Scientist: The target is a phosphotransferase system IIA component from Gammaproteobacteria, or possibly one domain of it: MILEFSQGKLIANAHELMVRLNGPGRITFQAAADAIELVGIANVVTAFGGGISWSVQLDSADQLEALAEELGVKIKGLR

The starting design is an 83-residue minibinder: SLYVIRVPLQLAGGRTLTLDIKMYDEELYKEVKPLADELARRGRAAKSDDEIARLVQKFFREADRARRKYGAKLHININLKPN

Modelled complex:
Amino acid sequence: MILEFSQGKLIANAHELMVRLNGPGRITFQAAADAIELVGIANVVTAFGGGISWSVQLDSADQLEALAEELGVKIKGLR
Amino acid sequence: SLYVIRVPLQLAGGRTLTLDIKMYDEELYKEVKPLADELARRGRAAKSDDEIARLVQKFFREADRARRKYGAKLHININLKPN
Repeated sequence: MILEFSQGKLIANAHELMVRLNGPGRITFQAAADAIELVGIANVVTAFGGGISWSVQLDSADQLEALAEELGVKIKGLR
Repeated sequence: SLYVIRVPLQLAGGRTLTLDIKMYDEELYKEVKPLADELARRGRAAKSDDEIARLVQKFFREADRARRKYGAKLHININLKPN
């Protein structure tokens, strides 16, 4: 799956997520699907796993739901 | 106590990538602050978004090494603001 949002693209499958930021450079953040937490209150994607945790905010609940389905991850903190 | 460092990085097309670096350990903060300041300094001199990407990756590795040294948590909120 490739999903576009205001800050870039989400590239995801059942195993992993990559966030690629807009622009000609290759600024990316990646994590395994089992290290992802999706937070519904603020449409936040949070990555945990072995190192520094990071987060990025999506634009809408619809985007978060699409990502949840692709990764097989439940959304926490529903509104 | 919460320690926050904000690092703004200018990208092509007038976009700004901001890293909000959060931690609760003072000793970790003392070690991460100079790393973040160096990222900011080199980011201002960077000639391409690819150079920014390499600097960010290096910072993540260095900050993770520091985090492990103190057994502490560190979180980075990533925000790209359009022009």

Where does it sit?

Colleague: Its third strand pairs with the target strand running from I52 to V56. Its second helix covers the target's hydrophobic I27, F29 and I52, while its first two strands and their connecting loop meet the target stretch from L21 to I27. All the structures and binding effects here come from computation, not measurement.

Scientist: Let's compare each variant with the best so far, the working design. Can you tell me whether L17K with L74Y improves or worsens binding?

Colleague: It worsens predicted binding greatly. The binder's L17 rests against target L21 and I27, and its L74 against target I52, but the variant has no reliable placement. A charge or a bulky ring may fit these greasy spots poorly, though I can't separate the swaps.

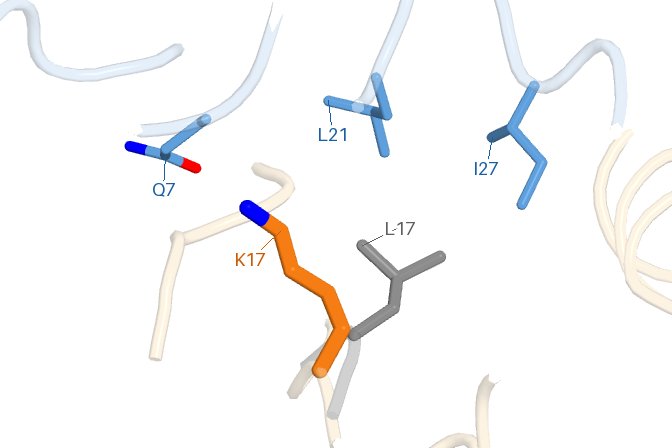
L17K overlaid on the earlier design's pose, with the old side chain gray, the new one orange, and target Q7, L21 and I27 blue. Each close-up shows one of several predicted models, with close polar atoms joined by dashes; some don't hold up in repeat predictions, and the text doesn't count them.

Scientist: Does A72K give better affinity than the working design has?

Colleague: No, predicted affinity is about equal. Neither alanine nor lysine keeps in contact with the target from this binder loop, so alanine stays.

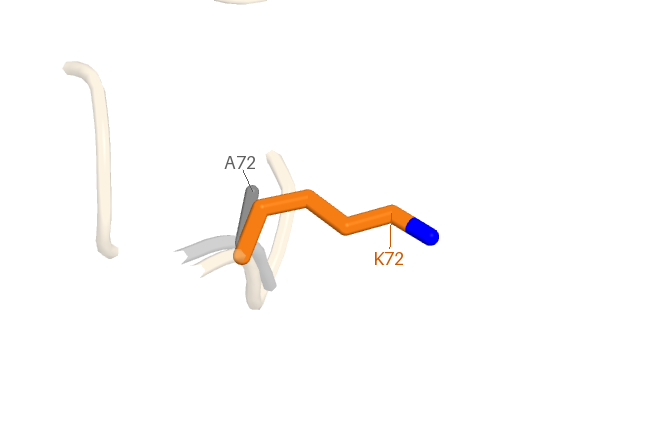
A72K, with no target residue near enough to draw.

Scientist: Could L11H weaken the interaction?

Colleague: Yes, it is predicted to. Leucine in the binder's first strand lies against target I27, whereas histidine only grazes I27 and N22. The binder's R15 and L17 also lose their contacts, suggesting that the more polar ring unsettles the surrounding patch.

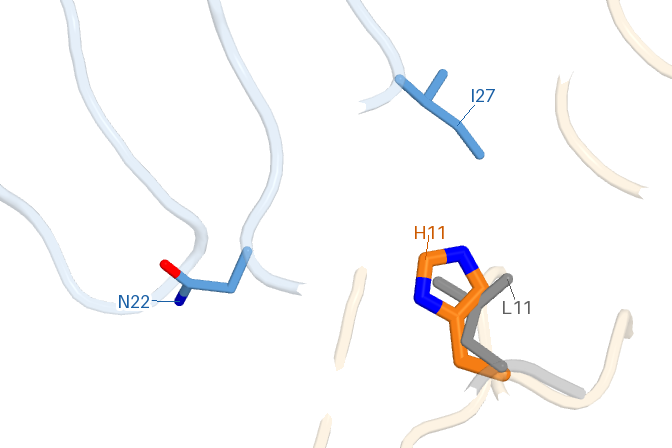
L11H beside target N22 and I27.

Scientist: How would you describe the impact of H75M with I78S?

Colleague: Strongly negative, by the prediction. Both sit in the binder's pairing strand, where H75 hydrogen-bonds to target S53 and S55, and I78 nestles against target F29 and W54. No dependable pose emerges afterward. Methionine lacks histidine's polar groups and serine lacks isoleucine's hydrophobic bulk, so either could be responsible.

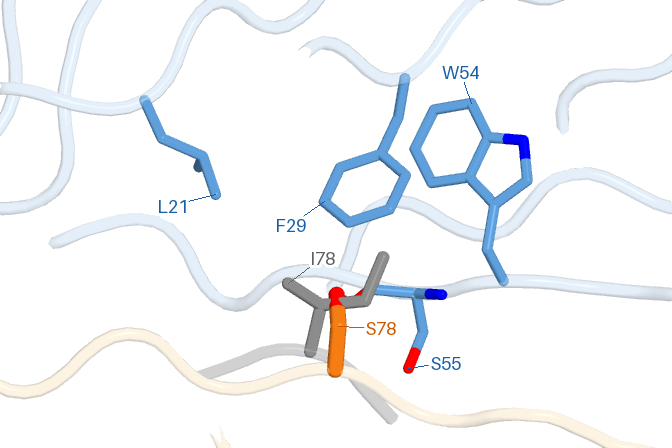
I78S with target L21, F29, W54 and S55.

Scientist: What's R44K with H75D likely to do to binding?

Colleague: It is expected to diminish it sharply. R44, in the binder's first helix, has no lasting target contact, while H75 lies across target S53, W54 and S55. That makes aspartate the likelier cause, but the swaps come together, and the variant can't be placed with confidence.

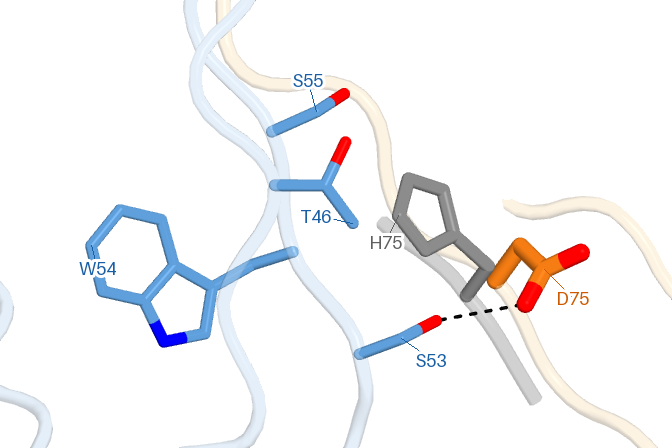
H75D with target T46, S53, W54 and S55.

Scientist: Can you tell me whether L17V improves or worsens binding?

Colleague: It worsens modelled binding severely. Leucine reaches from the binder's second strand to target L21 and I27, and with valine the pose becomes uncertain. Both are hydrophobic, so I infer that this position also needs leucine's length or shape.

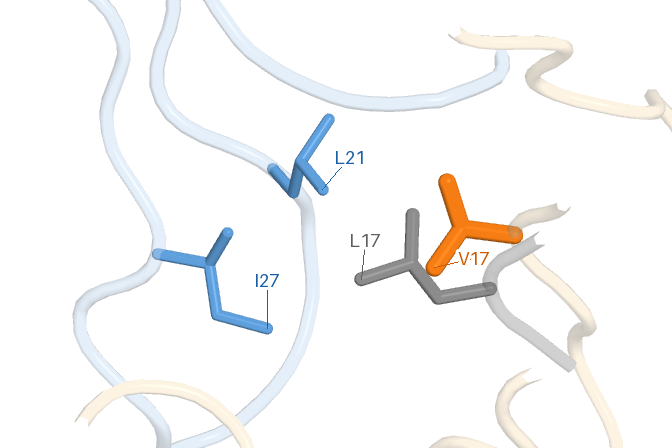
L17V beside target L21 and I27.

Scientist: Does L74I give better affinity than the working design has?

Colleague: Yes, better predicted affinity, and it is carried forward. Isoleucine keeps the contact with target I52 and the backbone pairing with S53, adding another hydrogen bond from its backbone to S53. The binder's F60 now reaches target I52, and its R67 bonds to the backbone of target G51. Beta-branched side chains favor strands, so isoleucine may steady the pairing.

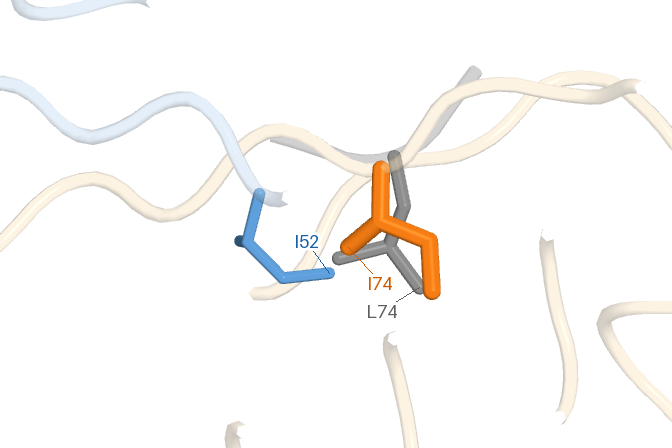
L74I next to target I52.

Scientist: Could D64V with H75S weaken the interaction?

Colleague: Yes, the predicted weakening is large. In the binder's second helix, D64 touches target G51 and I52, while valine keeps only I52. Serine retains a hydrogen bond to target S53, but loses histidine's bond to S55 and its packing along that strand. The lost coverage may matter, though D64V could contribute too.

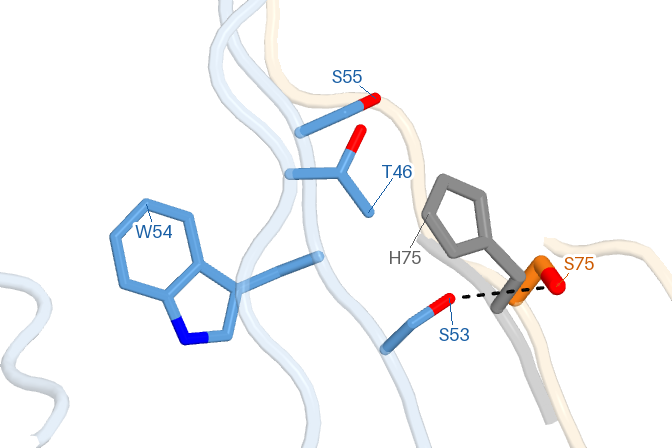
H75S with target T46, S53, W54 and S55.

Scientist: How would you describe the impact of A45K with H75E?

Colleague: Very negative, as computed. Binder position 45, in the first helix, makes no stable target contact either way. Glutamate merely brushes target S53, giving up histidine's hydrogen bonds and packing, and the binder's R67 loses its bond to target G51. The contacts point toward H75E without isolating it.

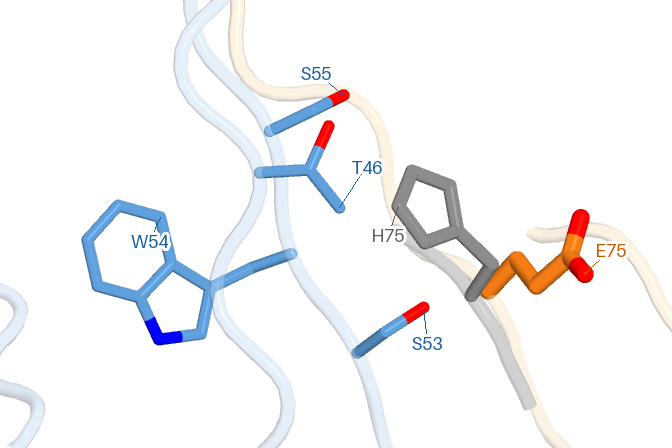
H75E with target T46, S53, W54 and S55.

Scientist: What's A72K likely to do now that the binder carries I74?

Colleague: Likely nothing, the prediction says. This loop position still doesn't engage the target with either side chain, so the working design stands.

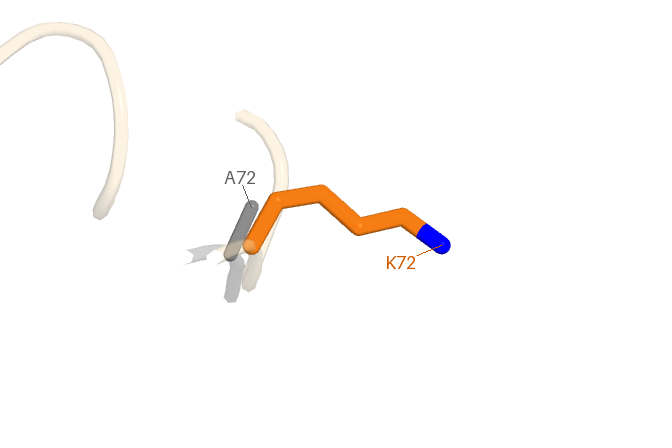
A72K, with no target residue within drawing distance.

Scientist: Can you tell me whether K22F with V56I improves or worsens binding?

Colleague: It improves predicted binding, and both swaps join the working design. Binder position 22, in the second strand, has no persistent target contact before or after. Position 56, in the second helix, stays against target F29, and the binder's I78 gains contact with target L21. The larger isoleucine may fill the space better, but K22F could help indirectly.

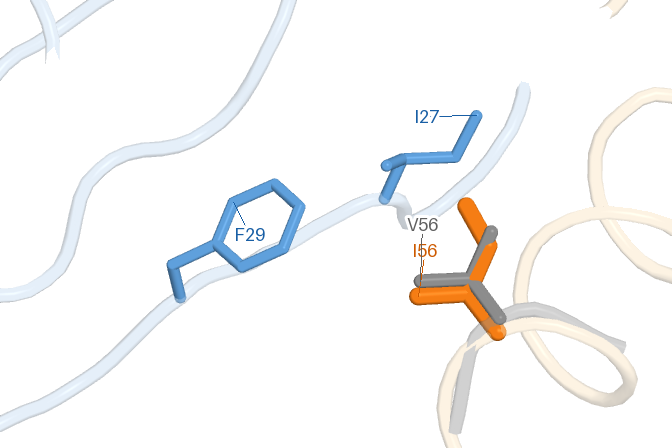
V56I beside target I27 and F29.

Scientist: Does D50K with F60Y give better affinity than the working design has?

Colleague: No, poorer predicted affinity. Both lie in the binder's second helix. Lysine gives up aspartate's hydrogen bond to the backbone of target R26 and only skims G25. Tyrosine keeps phenylalanine's contact with target I52 but leaves F29, and the binder's I56 shifts from target F29 to I27. Either the reversed charge or the added hydroxyl may be displacing the helix.

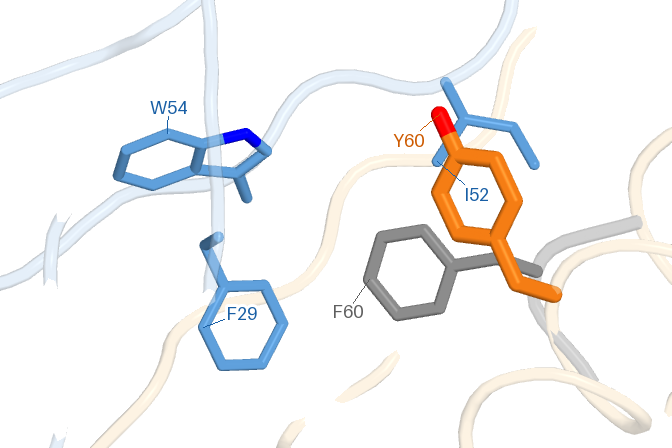
F60Y with target F29, I52 and W54.

Scientist: Could R15E with I76T weaken the interaction?

Colleague: Yes, it is expected to. In the binder's second strand, glutamate loses arginine's hydrogen bond to the backbone of target N22 and hardly meets that loop. Threonine preserves the backbone pairing with target S53 and S55, but drops isoleucine's contact with I52. Pairing alone seems insufficient, though each swap's share is unclear.

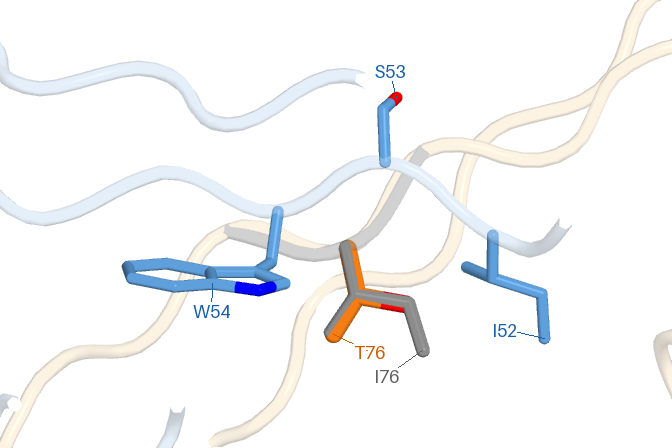
I76T with target I52, S53 and W54.

Scientist: How would you describe the impact of R15Y with R67A?

Colleague: Positive, according to the prediction, so both are kept. Tyrosine trades the hydrogen bond to target N22 for packing against N22 and G23, where a flat ring may suit the exposed backbone. Alanine still touches target G51, and the binder's D64 takes over arginine's bond to that backbone. The binder's D49 gains a bond to target G25, while its D50 loses the one to target R26 and its I74 slips off target I52. Neither swap can be credited alone.

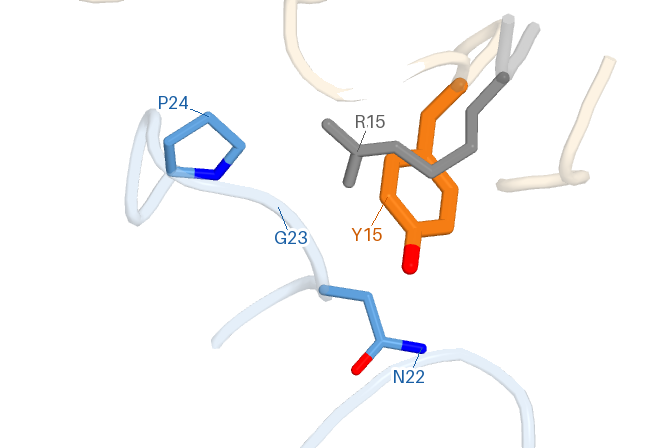
R15Y beside target N22, G23 and P24.

Scientist: What's F60M with N77F likely to do to binding?

Colleague: Little or nothing, as modelled, so neither is adopted. Methionine touches target F29 and I52 just as phenylalanine does. In the binder's pairing strand, N77F exchanges a hydrogen bond to target S55 for packing against S55 and Q57, possibly an even trade.

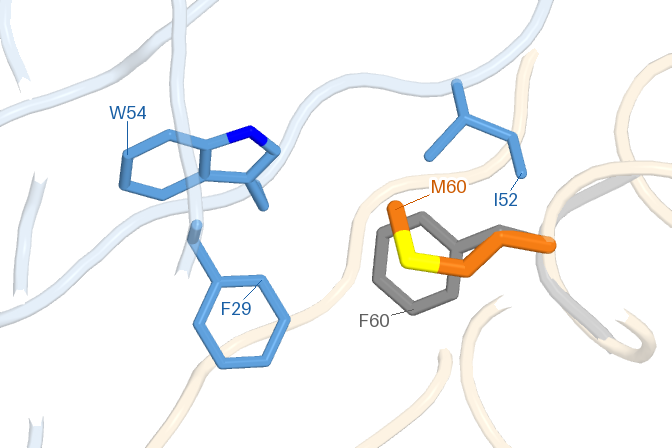
F60M with target F29, I52 and W54.

Scientist: Can you tell me whether F60I improves or worsens binding?

Colleague: Neither; it looks neutral in the prediction. Isoleucine holds on to target I52 but loses F29, while the binder's I78 picks up target L21. Binder position 60 apparently accepts hydrophobic side chains without a ring, though phenylalanine stays.

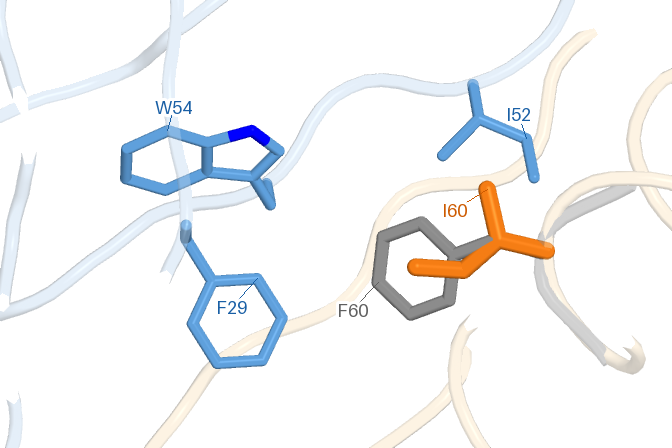
F60I with target F29, I52 and W54.

Scientist: Does A63V give better affinity than the working design has?

Colleague: No, computed affinity is about equal. From the binder's second helix, both alanine and valine scarcely reach target I52. The binder's I74 gains contact with that residue as its I76 loses it, so the extra bulk seems only to rearrange the packing.

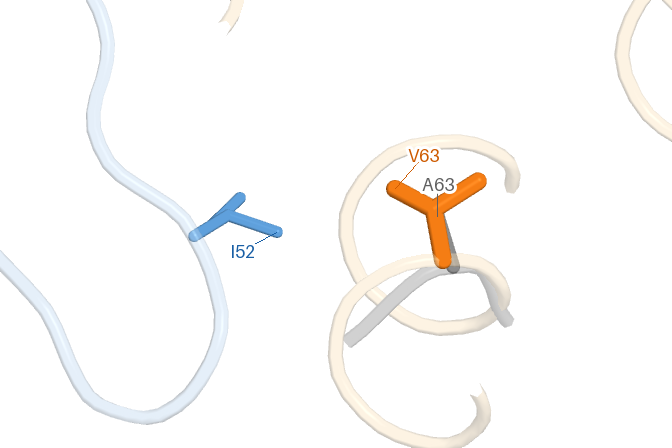
A63V near target I52.

Scientist: Could N77F alone weaken the interaction?

Colleague: Unlikely; it is predicted to stay similar. Again the hydrogen bond to target S55 gives way to ring contacts with S55 and Q57. Either chemistry appears to serve, and the working design keeps asparagine.

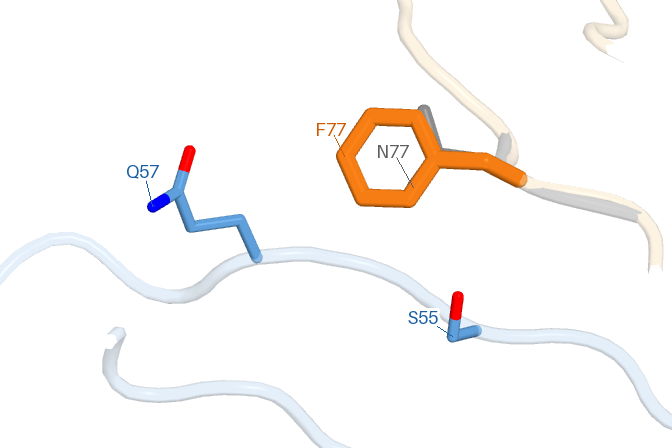
N77F beside target S55 and Q57.

Scientist: How would you describe the impact of H75D with N77F?

Colleague: Negligible, by the prediction, so neither is kept. Aspartate retains a hydrogen bond to target S53 but loses histidine's packing and its bond to S55, while phenylalanine lies against target S55 and Q57. That contrasts with the large predicted loss for H75D with R44K. The neighboring ring or the swaps adopted since may compensate, but the contacts don't settle it.

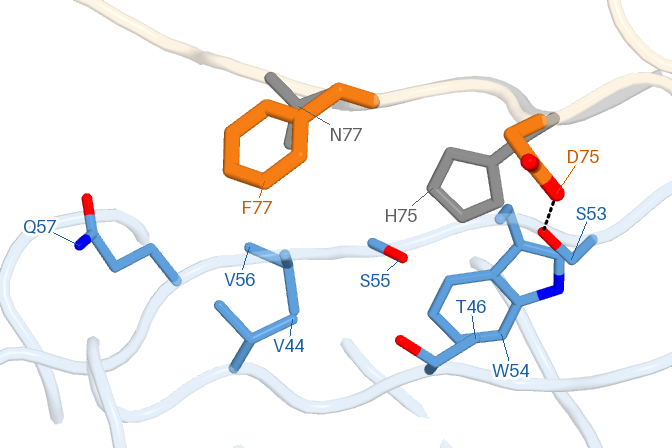
H75D and N77F with target V44, T46, S53, W54, S55, V56 and Q57.

Scientist: Which design comes out best overall?

Colleague: The one carrying L74I, K22F, V56I, R15Y and R67A. It is predicted to bind far better than the start, with a confidently modelled interface. Its sequence is: SLYVIRVPLQLAGGYTLTLDIFMYDEELYKEVKPLADELARRGRAAKSDDEIARLIQKFFREADRAARKYGAKIHININLKPN

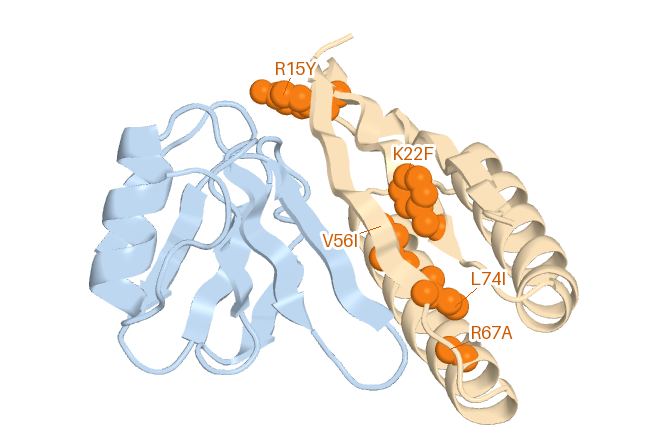
The whole final complex, with the target pale blue, the binder pale orange, and side chains that differ from the start as orange spheres.

Scientist: So what does this target want from a binder?

Colleague: The predictions favor a strand that pairs with the backbone of target G51, S53 and S55, with isoleucines at binder positions 74, 76 and 78. Around it they favor hydrophobic cover: the binder's L11 on target I27, its L17 and L80 on target L21, and its I56 and F60 on target F29. Near the target's glycine-containing loops, binder Y15 and A67 are favored as a pair, just as I56 is supported only together with F22.

There is latitude at binder position 60 for isoleucine or methionine, at 63 for valine, at 72 for lysine and at 77 for phenylalanine. Histidine is the safest choice at 75, where it both packs and hydrogen-bonds: every variant replacing it is predicted to be far worse, except H75D with N77F.

The predictions argue against shortening the binder's L17 to valine or putting histidine at 11. They also disfavor variants with more polar side chains at 17, 60, 74, 76 or 78, though that evidence comes only from paired swaps.